# Fitting a minibinder to a bacterial mobilization protein

The surface our binder covers is largely helical, with a basic stretch, a nonpolar middle and several acidic side chains toward the edges. It belongs to a mobilization protein from Betaproteobacteria, whose sequence here may be just one domain. All structures and effects on binding come from computer prediction, with none measured in a laboratory.

Target: MVISSNQLIKLEQAMTMTETETTLQKLREREARIKRRMREIQSRTKSDERKRRSAKLIRWGVVVEALLKSGEIDAVEWVNSCRQILKSERDKEIATSNLIPSLPNEAHLPVSPAEKQCAPAAGENRED

Starting binder, 80 residues: SLEEKRERRIAKKTMEIYNAHNNMDWGKDGEKSSEEMTRIIKKMLKGFSKKEATETLQRTFALLLEDYYKGGGDDAAKNQ

A model of the two together, with the target as the first chain:
């Protein structure tokens, strides 16, 4: 069997290129797995942070409920302030109802000044 | 001015209450921790009128809401 030097060199180059391609493919697969794990860790971290921030608001609601029961703050002014601070109507309703669902003062929440006449009456009362 | 002094007092107390609430260890028993935080906040608000206390707690709530919306802040930073 007679093989020329050029044929031997080409065979060695082809085998080397195949090994290089296999190595690159394994590296790409490893990189993909690492990127997938990074995305999973990042997603979990963001979810945990959102849960902690939500828990802080829930805890704040419990504290505010206790202060309302003790008479330290005015329920009507508190409801009005919450409505001014909150960005959406759903958040306003949640903050005034769900944070203090069993509060005895819950019965007077339907008299919320923001829903009744607080804003427009203030201006007109000045004229009178 | 008296109004500026009142404003500074409310703003200072707001930050004190905000930090106390954020630093509280809530992990063991949420109901007992809420009772303890309530007592702490009552002490912090001694000498405040009901109107001043309500305004202080309203501002504290606004800070907590900002933290909540800023918590989606990695997403909001994409818009900046």

The binder's third helix runs along this surface, meeting target Arg53, Trp60 and Trp78, while its first two helices reach target Lys56 through Leu67. Each variant makes one or more swaps in the parent, the best design so far.

## 1. L57I+Q58R+F61Y

In the binder's third helix, Leu57 and Phe61 both touch target Trp60 and Trp78, and Gln58 hydrogen-bonds to target Ser81. Do these swaps strengthen, weaken or preserve binding?

They preserve it, by the model's estimate. Binder Ile57 keeps the leucine's partners, Tyr61 still meets both tryptophans, and Arg58 loses the hydrogen bond. Similar nonpolar coverage may explain the tie, and the parent stays.

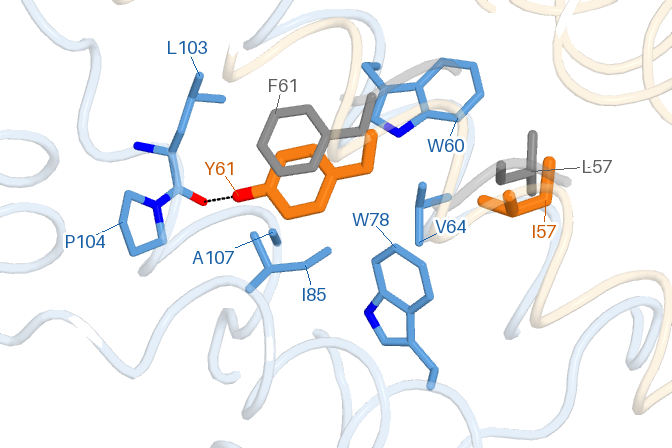
Swaps F61Y and L57I near target Trp60, Trp78 and Ile85, with old side chains gray, new ones orange and target residues blue. Each close-up shows one of several predicted models, with close polar atoms joined by dashes; the discussion ignores those that don't recur across predictions.

## 2. Q58N

Binder Gln58 lies against target Ser81 and Ile85. What does a shorter amide do to binding?

Predicted binding is essentially unchanged. Binder Asn58 loses the hydrogen bond to target Ser81 and adds contact with target Trp78, so that bond seems dispensable.

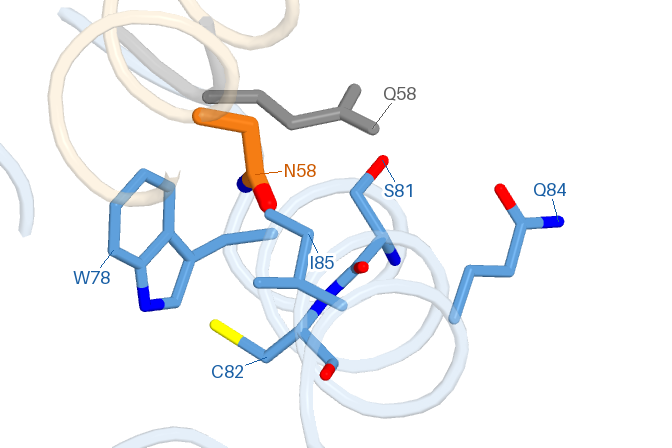
Q58N beside target Trp78, Ser81 and Ile85.

## 3. K42W+L64W

Binder Lys42, in the second helix, touches target Leu67 and Glu72, and binder Leu64, in the third, rests on target Trp60. Is a version with tryptophan at both a better binder?

No, it is predicted to be far poorer. The model cannot place it with confidence, so there are no new contacts to read. Crowding is plausible, but either swap could be responsible.

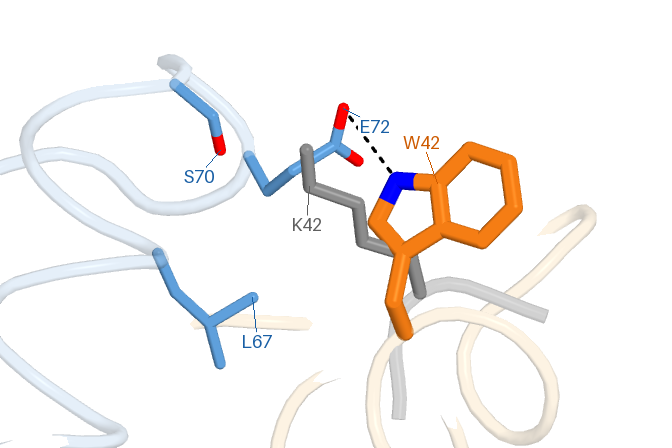
K42W with target Leu67, Ser70 and Glu72.

## 4. Q58M

Methionine resembles binder Gln58 in length but lacks the amide that bonds to target Ser81. Does the design bind worse with it?

No, it is predicted to bind better. The binder shifts, and its Met58 touches target Trp78, Ser81, Cys82 and Ile85. This mostly nonpolar patch probably suits a side chain with no amide to strip of water. Q58M is carried into the new parent.

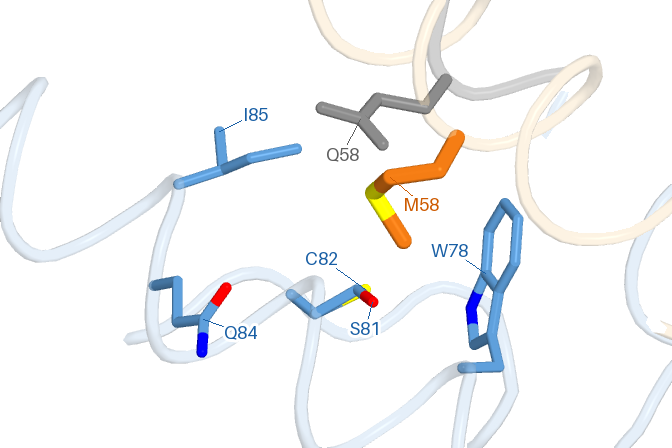
Q58M among target Trp78, Ser81, Cys82 and Ile85.

## 5. T60V

Binder Thr60, midway along the third helix, leans on target Trp60. Does trading its hydroxyl for a methyl strengthen, weaken or preserve binding?

By this estimate, it preserves it. The similarly shaped valine meets the same ring, suggesting that the hydroxyl matters little. Binder Tyr69 gains a hydrogen bond to target Asp91, but the parent stays.

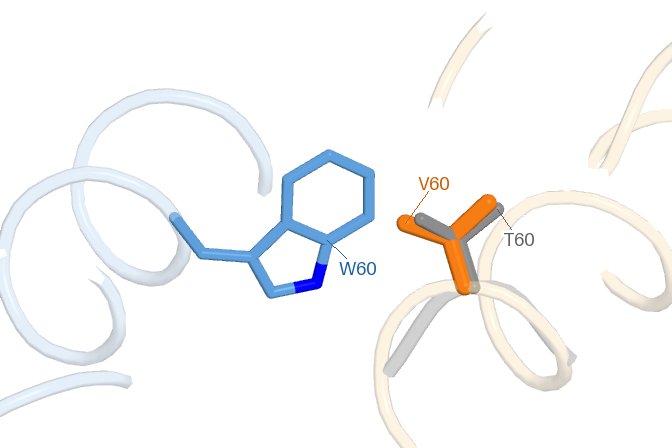
T60V against target Trp60, with the old binder laid onto the new pose.

## 6. A62F

Binder Ala62, also in the third helix, only grazes target Ile85. What does a phenyl ring here do to binding?

It severely impairs predicted binding. Binder Phe62 does settle against target Ile85, but the whole pose moves. The ring may need more room than the parent's arrangement offers, so an added contact can be costly.

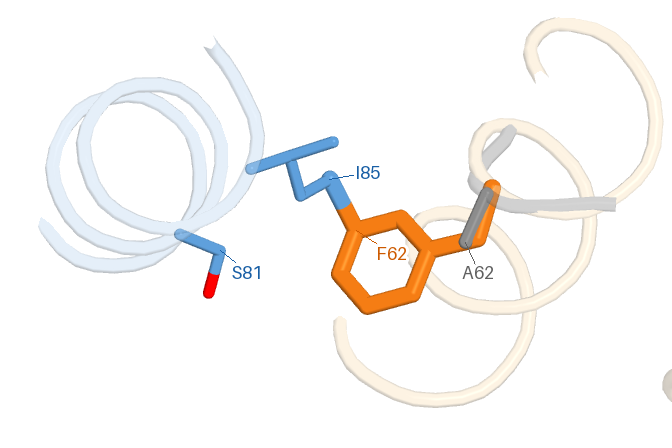
A62F near target Ser81 and Ile85, with the old binder overlaid on the new pose.

## 7. M58A

Binder Met58 spans target Trp78, Ser81, Cys82 and Ile85. Does cutting it back to alanine make a better binder?

No, the two are on par in the prediction. The pose shifts, and binder Ala58 keeps all those partners except Ile85, which binder Arg59 now reaches. The earlier gain may therefore owe more to removing the amide than to methionine's length. Met58 stays.

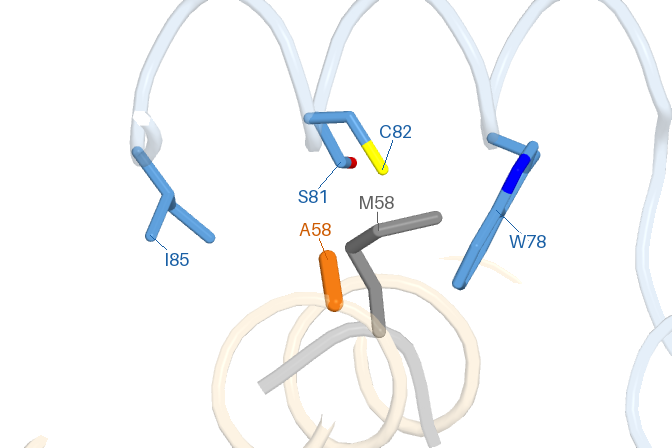
M58A facing target Trp78, Ser81, Cys82 and Ile85.

## 8. W26F+D75E

Binder Trp26, in the loop after the first helix, lies against target Arg59, and binder Asp75, in the fourth helix, brushes target Arg50. Is binding worse after these swaps?

No, it is expected to be about the same. Binder Phe26 keeps the arginine contact and adds a backbone hydrogen bond, while Glu75 finds no lasting partner. The smaller ring seems sufficient, though the parent stays.

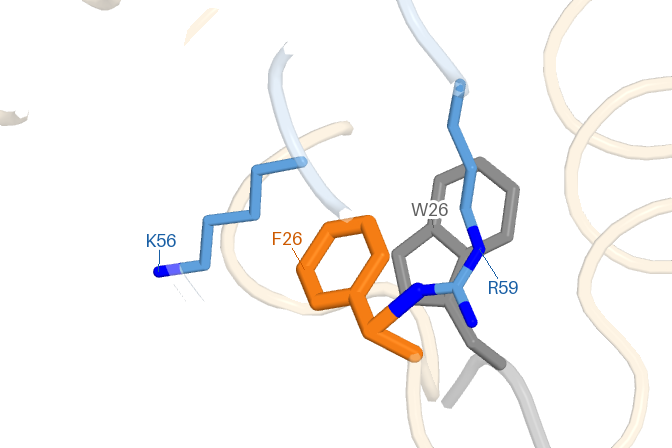
W26F near target Lys56 and Arg59, with the old binder superimposed on the new pose.

## 9. E31Y+L64I

Binder Glu31, in the second helix, has no regular partner, whereas binder Leu64 touches target Trp60. Will the pair strengthen, weaken or preserve binding?

It weakens binding, by this estimate. Binder Tyr31 makes no steady contact and Ile64 still meets the tryptophan, but binder His21 and Asn22 lose their hold on target Lys56. Isoleucine's branching close to the backbone may disturb the fit, though neither swap is isolated.

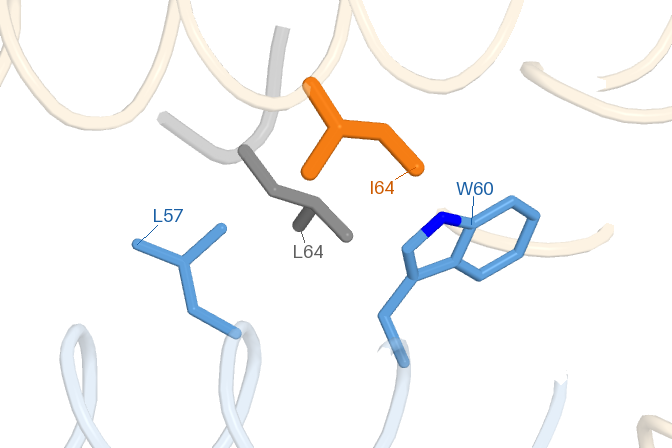
L64I beside target Leu57 and Trp60.

## 10. E31N+S34K

In the binder's second helix, Glu31 stands clear of the target and Ser34 skims target Val62 and Val63. What do asparagine and lysine do to binding?

They leave computed binding about where it was. Binder Asn31 stays unengaged, while Lys34 lies against target Val62, presumably through its carbon chain. This edge appears tolerant, and the parent stays.

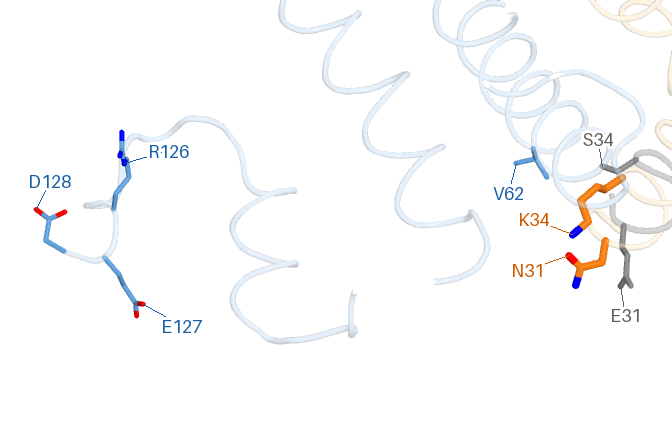
S34K and E31N, shown with target Val62, Arg126, Glu127 and Asp128.

## 11. K50H+F61W+N79H

Binder Lys50, at the start of the third helix, hydrogen-bonds to the backbone of target Gly71 and touches target Ile73 and Asp74. Binder Phe61 meets target Leu57, Trp60, Trp78 and Cys82, while binder Asn79 has no steady partner. Is this variant the better binder?

No, the model makes it a poorer one. In a shifted pose, binder His50 loses the hydrogen bond, Trp61 touches only target Trp60 and Ala95, and His79 stays free. Lost reach at 50 or extra bulk at 61 could each contribute.

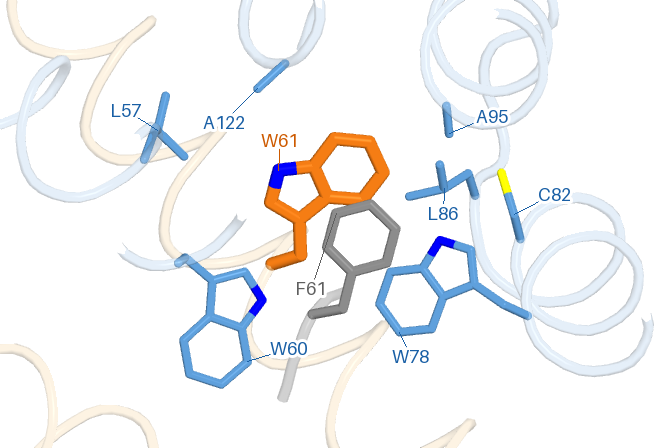
F61W among target Leu57, Trp60, Trp78, Cys82 and Ala95.

## 12. N22Q+W26F

Binder Asn22, at the end of the first helix, touches target Lys56, and binder Trp26 touches target Arg59. Do these swaps make binding worse?

No, the prediction is about level. The pose shifts, binder Gln22 makes a backbone hydrogen bond with the lysine, and Phe26 stays on the arginine. Both swaps conserve their chemistry, which may be why the parent stands.

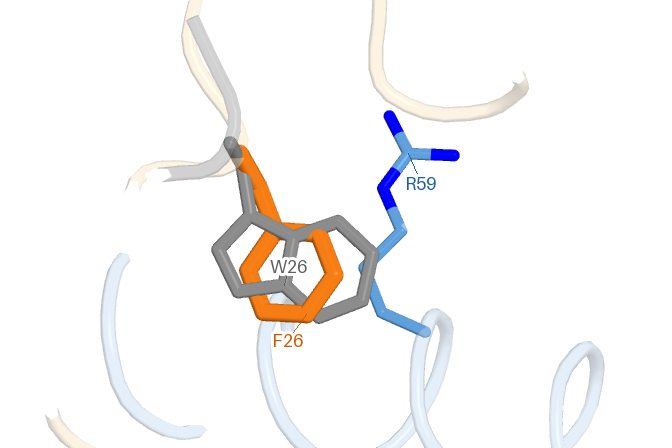
W26F against target Arg59, with the old binder laid over the new pose.

## 13. F61E+A77G

Binder Phe61 sits among nonpolar residues including target Trp60 and Trp78, while binder Ala77, in the fourth helix, has no regular contact. Do an acid and a glycine strengthen, weaken or preserve binding?

Surprisingly, they preserve it in this estimate. The binder moves, its Glu61 hydrogen-bonds to target Trp60 and touches target Ala95, and its Gly77 stays free. That bond and new contacts from neighboring residues may offset the lost ring. The parent keeps Phe61.

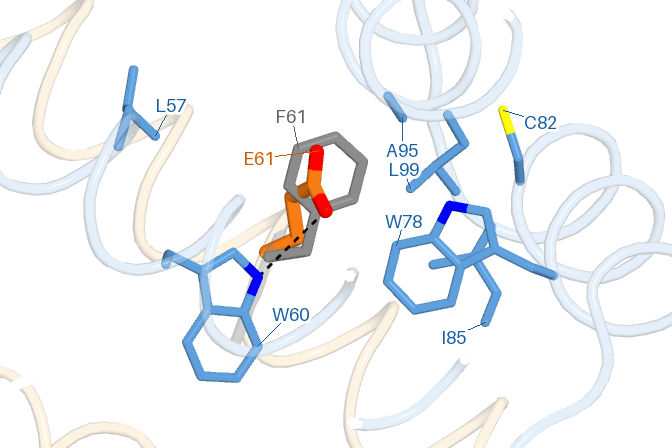
F61E with target Leu57, Trp60, Trp78 and Ala95.

## 14. T60V+Y68I+G71A

Binder Thr60 touches target Trp60. Farther along the helix, binder Tyr68 covers target Arg53, Ser54 and Leu57, and binder Gly71 makes a backbone hydrogen bond with that arginine. What do the three swaps do to binding?

They impair it, according to the model. The pose shifts, binder Ile68 loses target Ser54, and binder Ala71 touches the arginine without the hydrogen bond. Binder Val60 keeps its contact and was neutral alone, so suspicion falls on the other two, perhaps on losing tyrosine's broad ring.

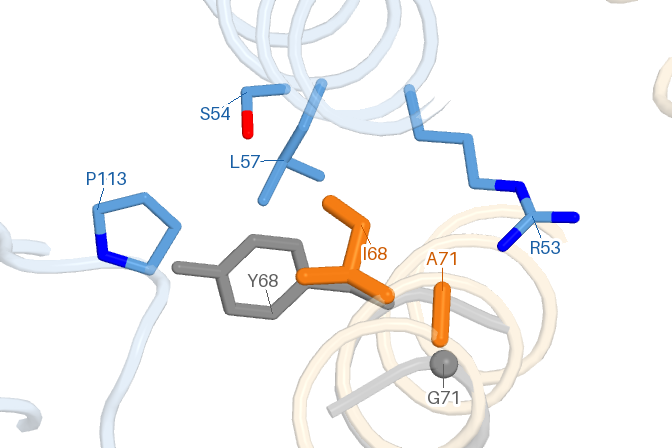
Y68I and G71A near target Arg53, Ser54 and Leu57, with the old binder overlaid on the new pose.

## 15. M58T+Y69R

Binder Met58 occupies the patch between target Trp78 and Ile85, and binder Tyr69, late in the third helix, touches target Glu89. Do threonine and arginine give a better binder?

No, the designs are predicted to be on par. Binder Thr58 loses target Trp78 but keeps the rest of the patch, again suggesting that length is optional. Binder Arg69 forms a salt bridge with target Asp91, yet there is no net gain, and the parent stays.

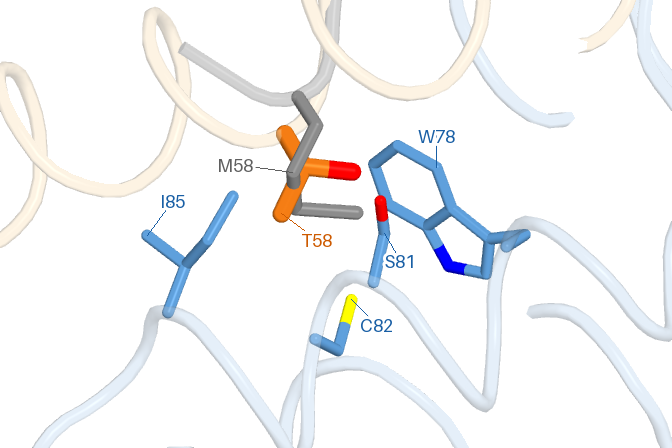
M58T beside target Trp78, Ser81, Cys82 and Ile85.

## 16. W26F+G71A

Binder Trp26 rests on target Arg59, and binder Gly71, closing the third helix, has its backbone bond with target Arg53. Is binding worse with phenylalanine and alanine?

No, it is predicted to be better. Binder Phe26 keeps its partner, Ala71 nestles against target Glu49, Arg50 and Arg53, and binder Asn22 gains hydrogen bonds with target Arg53 and Lys56. Alanine may steady the helix while filling a small gap, which would point to Y68I as the trouble in variant 14. Neither swap is tested alone, and both pass to the new parent.

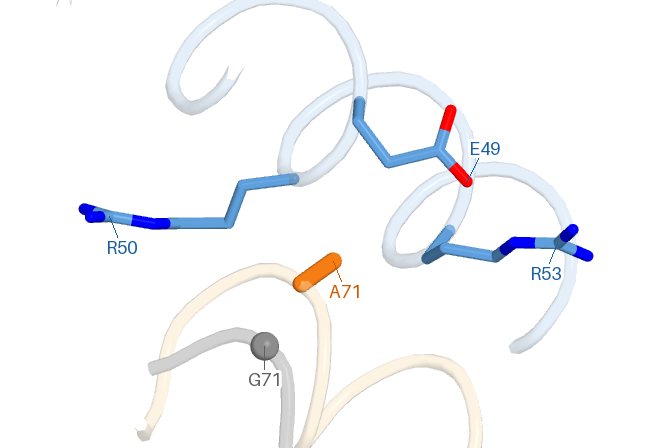
G71A facing target Glu49, Arg50 and Arg53.

## 17. A62E+L64F+D67E

Along the binder's third helix, Ala62 grazes target Ile85, Leu64 touches target Trp60, and Asp67 forms a salt bridge with target Arg53. Does enlarging all three strengthen, weaken or preserve binding?

It weakens it, by this estimate. The pose moves, binder Glu62 meets target Ile85, and binder Phe64 and Glu67 reach target Lys56, which takes over the salt bridge. Binder His21 loses its hydrogen bond to that lysine, and Asn22 its bond to the arginine. Added bulk may disrupt this network, but no single swap can be blamed.

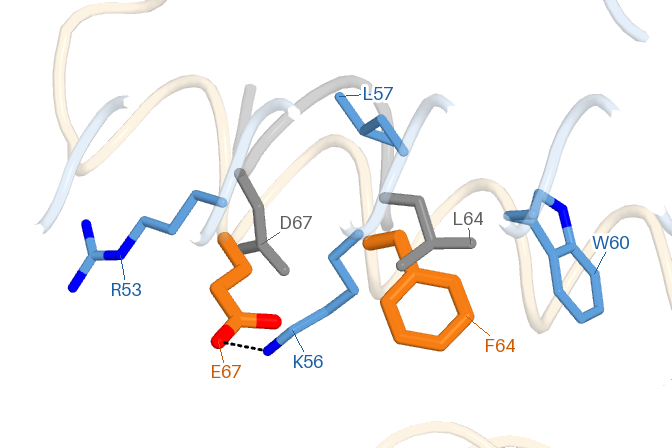
L64F and D67E among target Arg53, Lys56, Leu57 and Trp60.

## 18. S34T+E55I+T60V

Binder Ser34 now touches target Val62, and binder Thr60 touches target Trp60. Binder Glu55, in the third helix, sits near the like charge of target Glu77. What do these swaps do to binding?

They enhance predicted binding. Binder Thr34 and Val60 keep their partners, and Ile55 lightly meets target Ser81 and Ile85. Binder Met58 extends to target Leu86, and binder Phe61 to target Ile94 and Ala95, while binder Lys50 and Thr54 release target Asp74. Relief of charge repulsion is a plausible cause, though E55I is not isolated. All three swaps enter the parent.

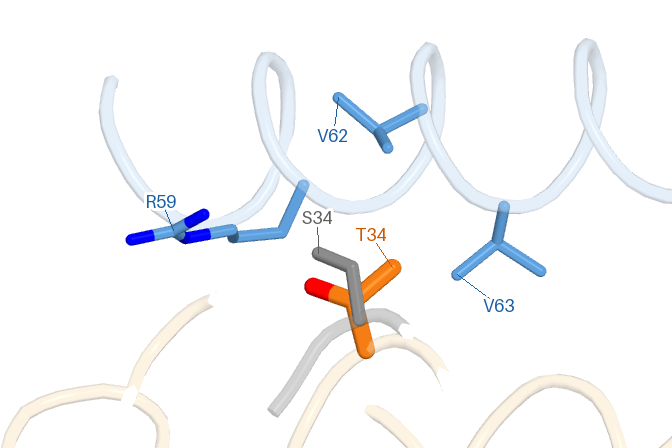
S34T near target Arg59, Val62 and Val63.

## 19. G27L+K51S+D74P

Binder Gly27, in the loop, and Asp74, in the fourth helix, have no steady partners, while binder Lys51, in the third, touches target Glu77. Is this variant a better binder than the parent?

No, it is computed to be poorer. Binder Leu27 reaches target Arg52 and Ala55, binder Ser51 hydrogen-bonds to target Glu77, and binder Pro74 touches target Ala95. However, binder Met58 and Phe61 lose their recently gained contacts, which may outweigh these additions. The parent stays.

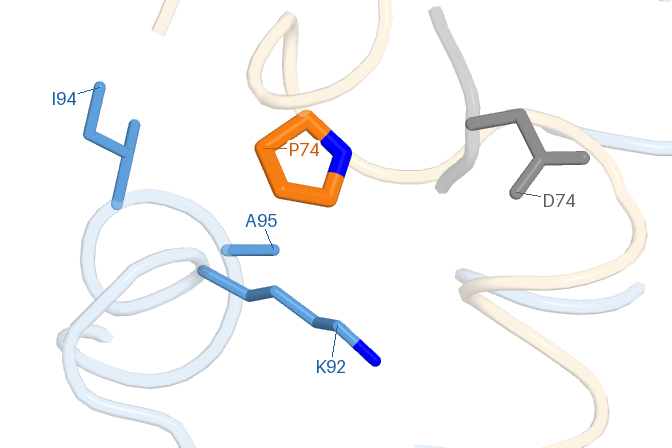
D74P near target Lys92, Ile94 and Ala95, with the old binder laid onto the new pose.

## What this target wants

The best design is variant 18, which carries W26F+S34T+E55I+Q58M+T60V+G71A. It is predicted to bind far better than the start, with a confidently modelled interface.

Final binder: SLEEKRERRIAKKTMEIYNAHNNMDFGKDGEKSTEEMTRIIKKMLKGFSKKEATITLMRVFALLLEDYYKAGGDDAAKNQ

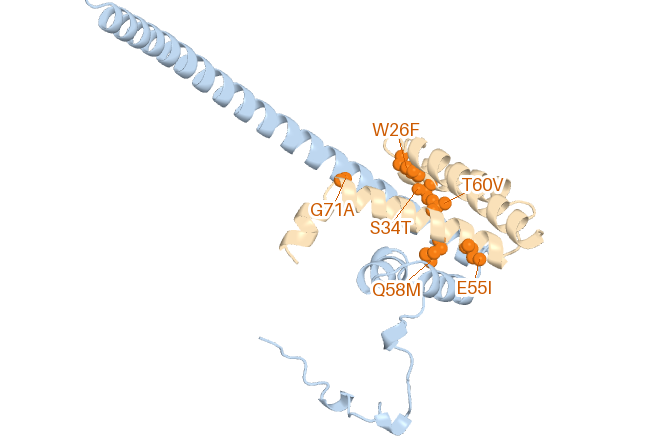
The final complex, with the target pale blue, the binder pale orange and side chains that differ from the start as orange spheres.

The predictions favor a largely nonpolar center around target Trp60, formed by binder Ile17, His21, Ile41, Leu57, Val60, Phe61 and Leu64. Leucine is the safest choice at binder position 64, since every variant replacing it fares worse, although always alongside other swaps. Position 61 is more adaptable, tolerating tyrosine and even glutamate in combination. At binder position 58, facing target Trp78 through Leu86, methionine beats glutamine, and the small alanine and threonine do about as well.

On the target's basic stretch, the predictions favor an aromatic ring at binder position 26 against target Arg59, with binder Tyr68 and Ala71 beside target Arg53. Binder Asn22 and Asp67 supply that arginine with a hydrogen bond and a salt bridge. Near target Glu77, the favored design has an uncharged residue at binder position 55 and keeps lysines at 50 and 51.

The clearest thing to avoid is bulk at binder position 62, followed by paired tryptophans at 42 and 64. New contacts are no guarantee of better predicted binding, especially when they come at the expense of existing ones.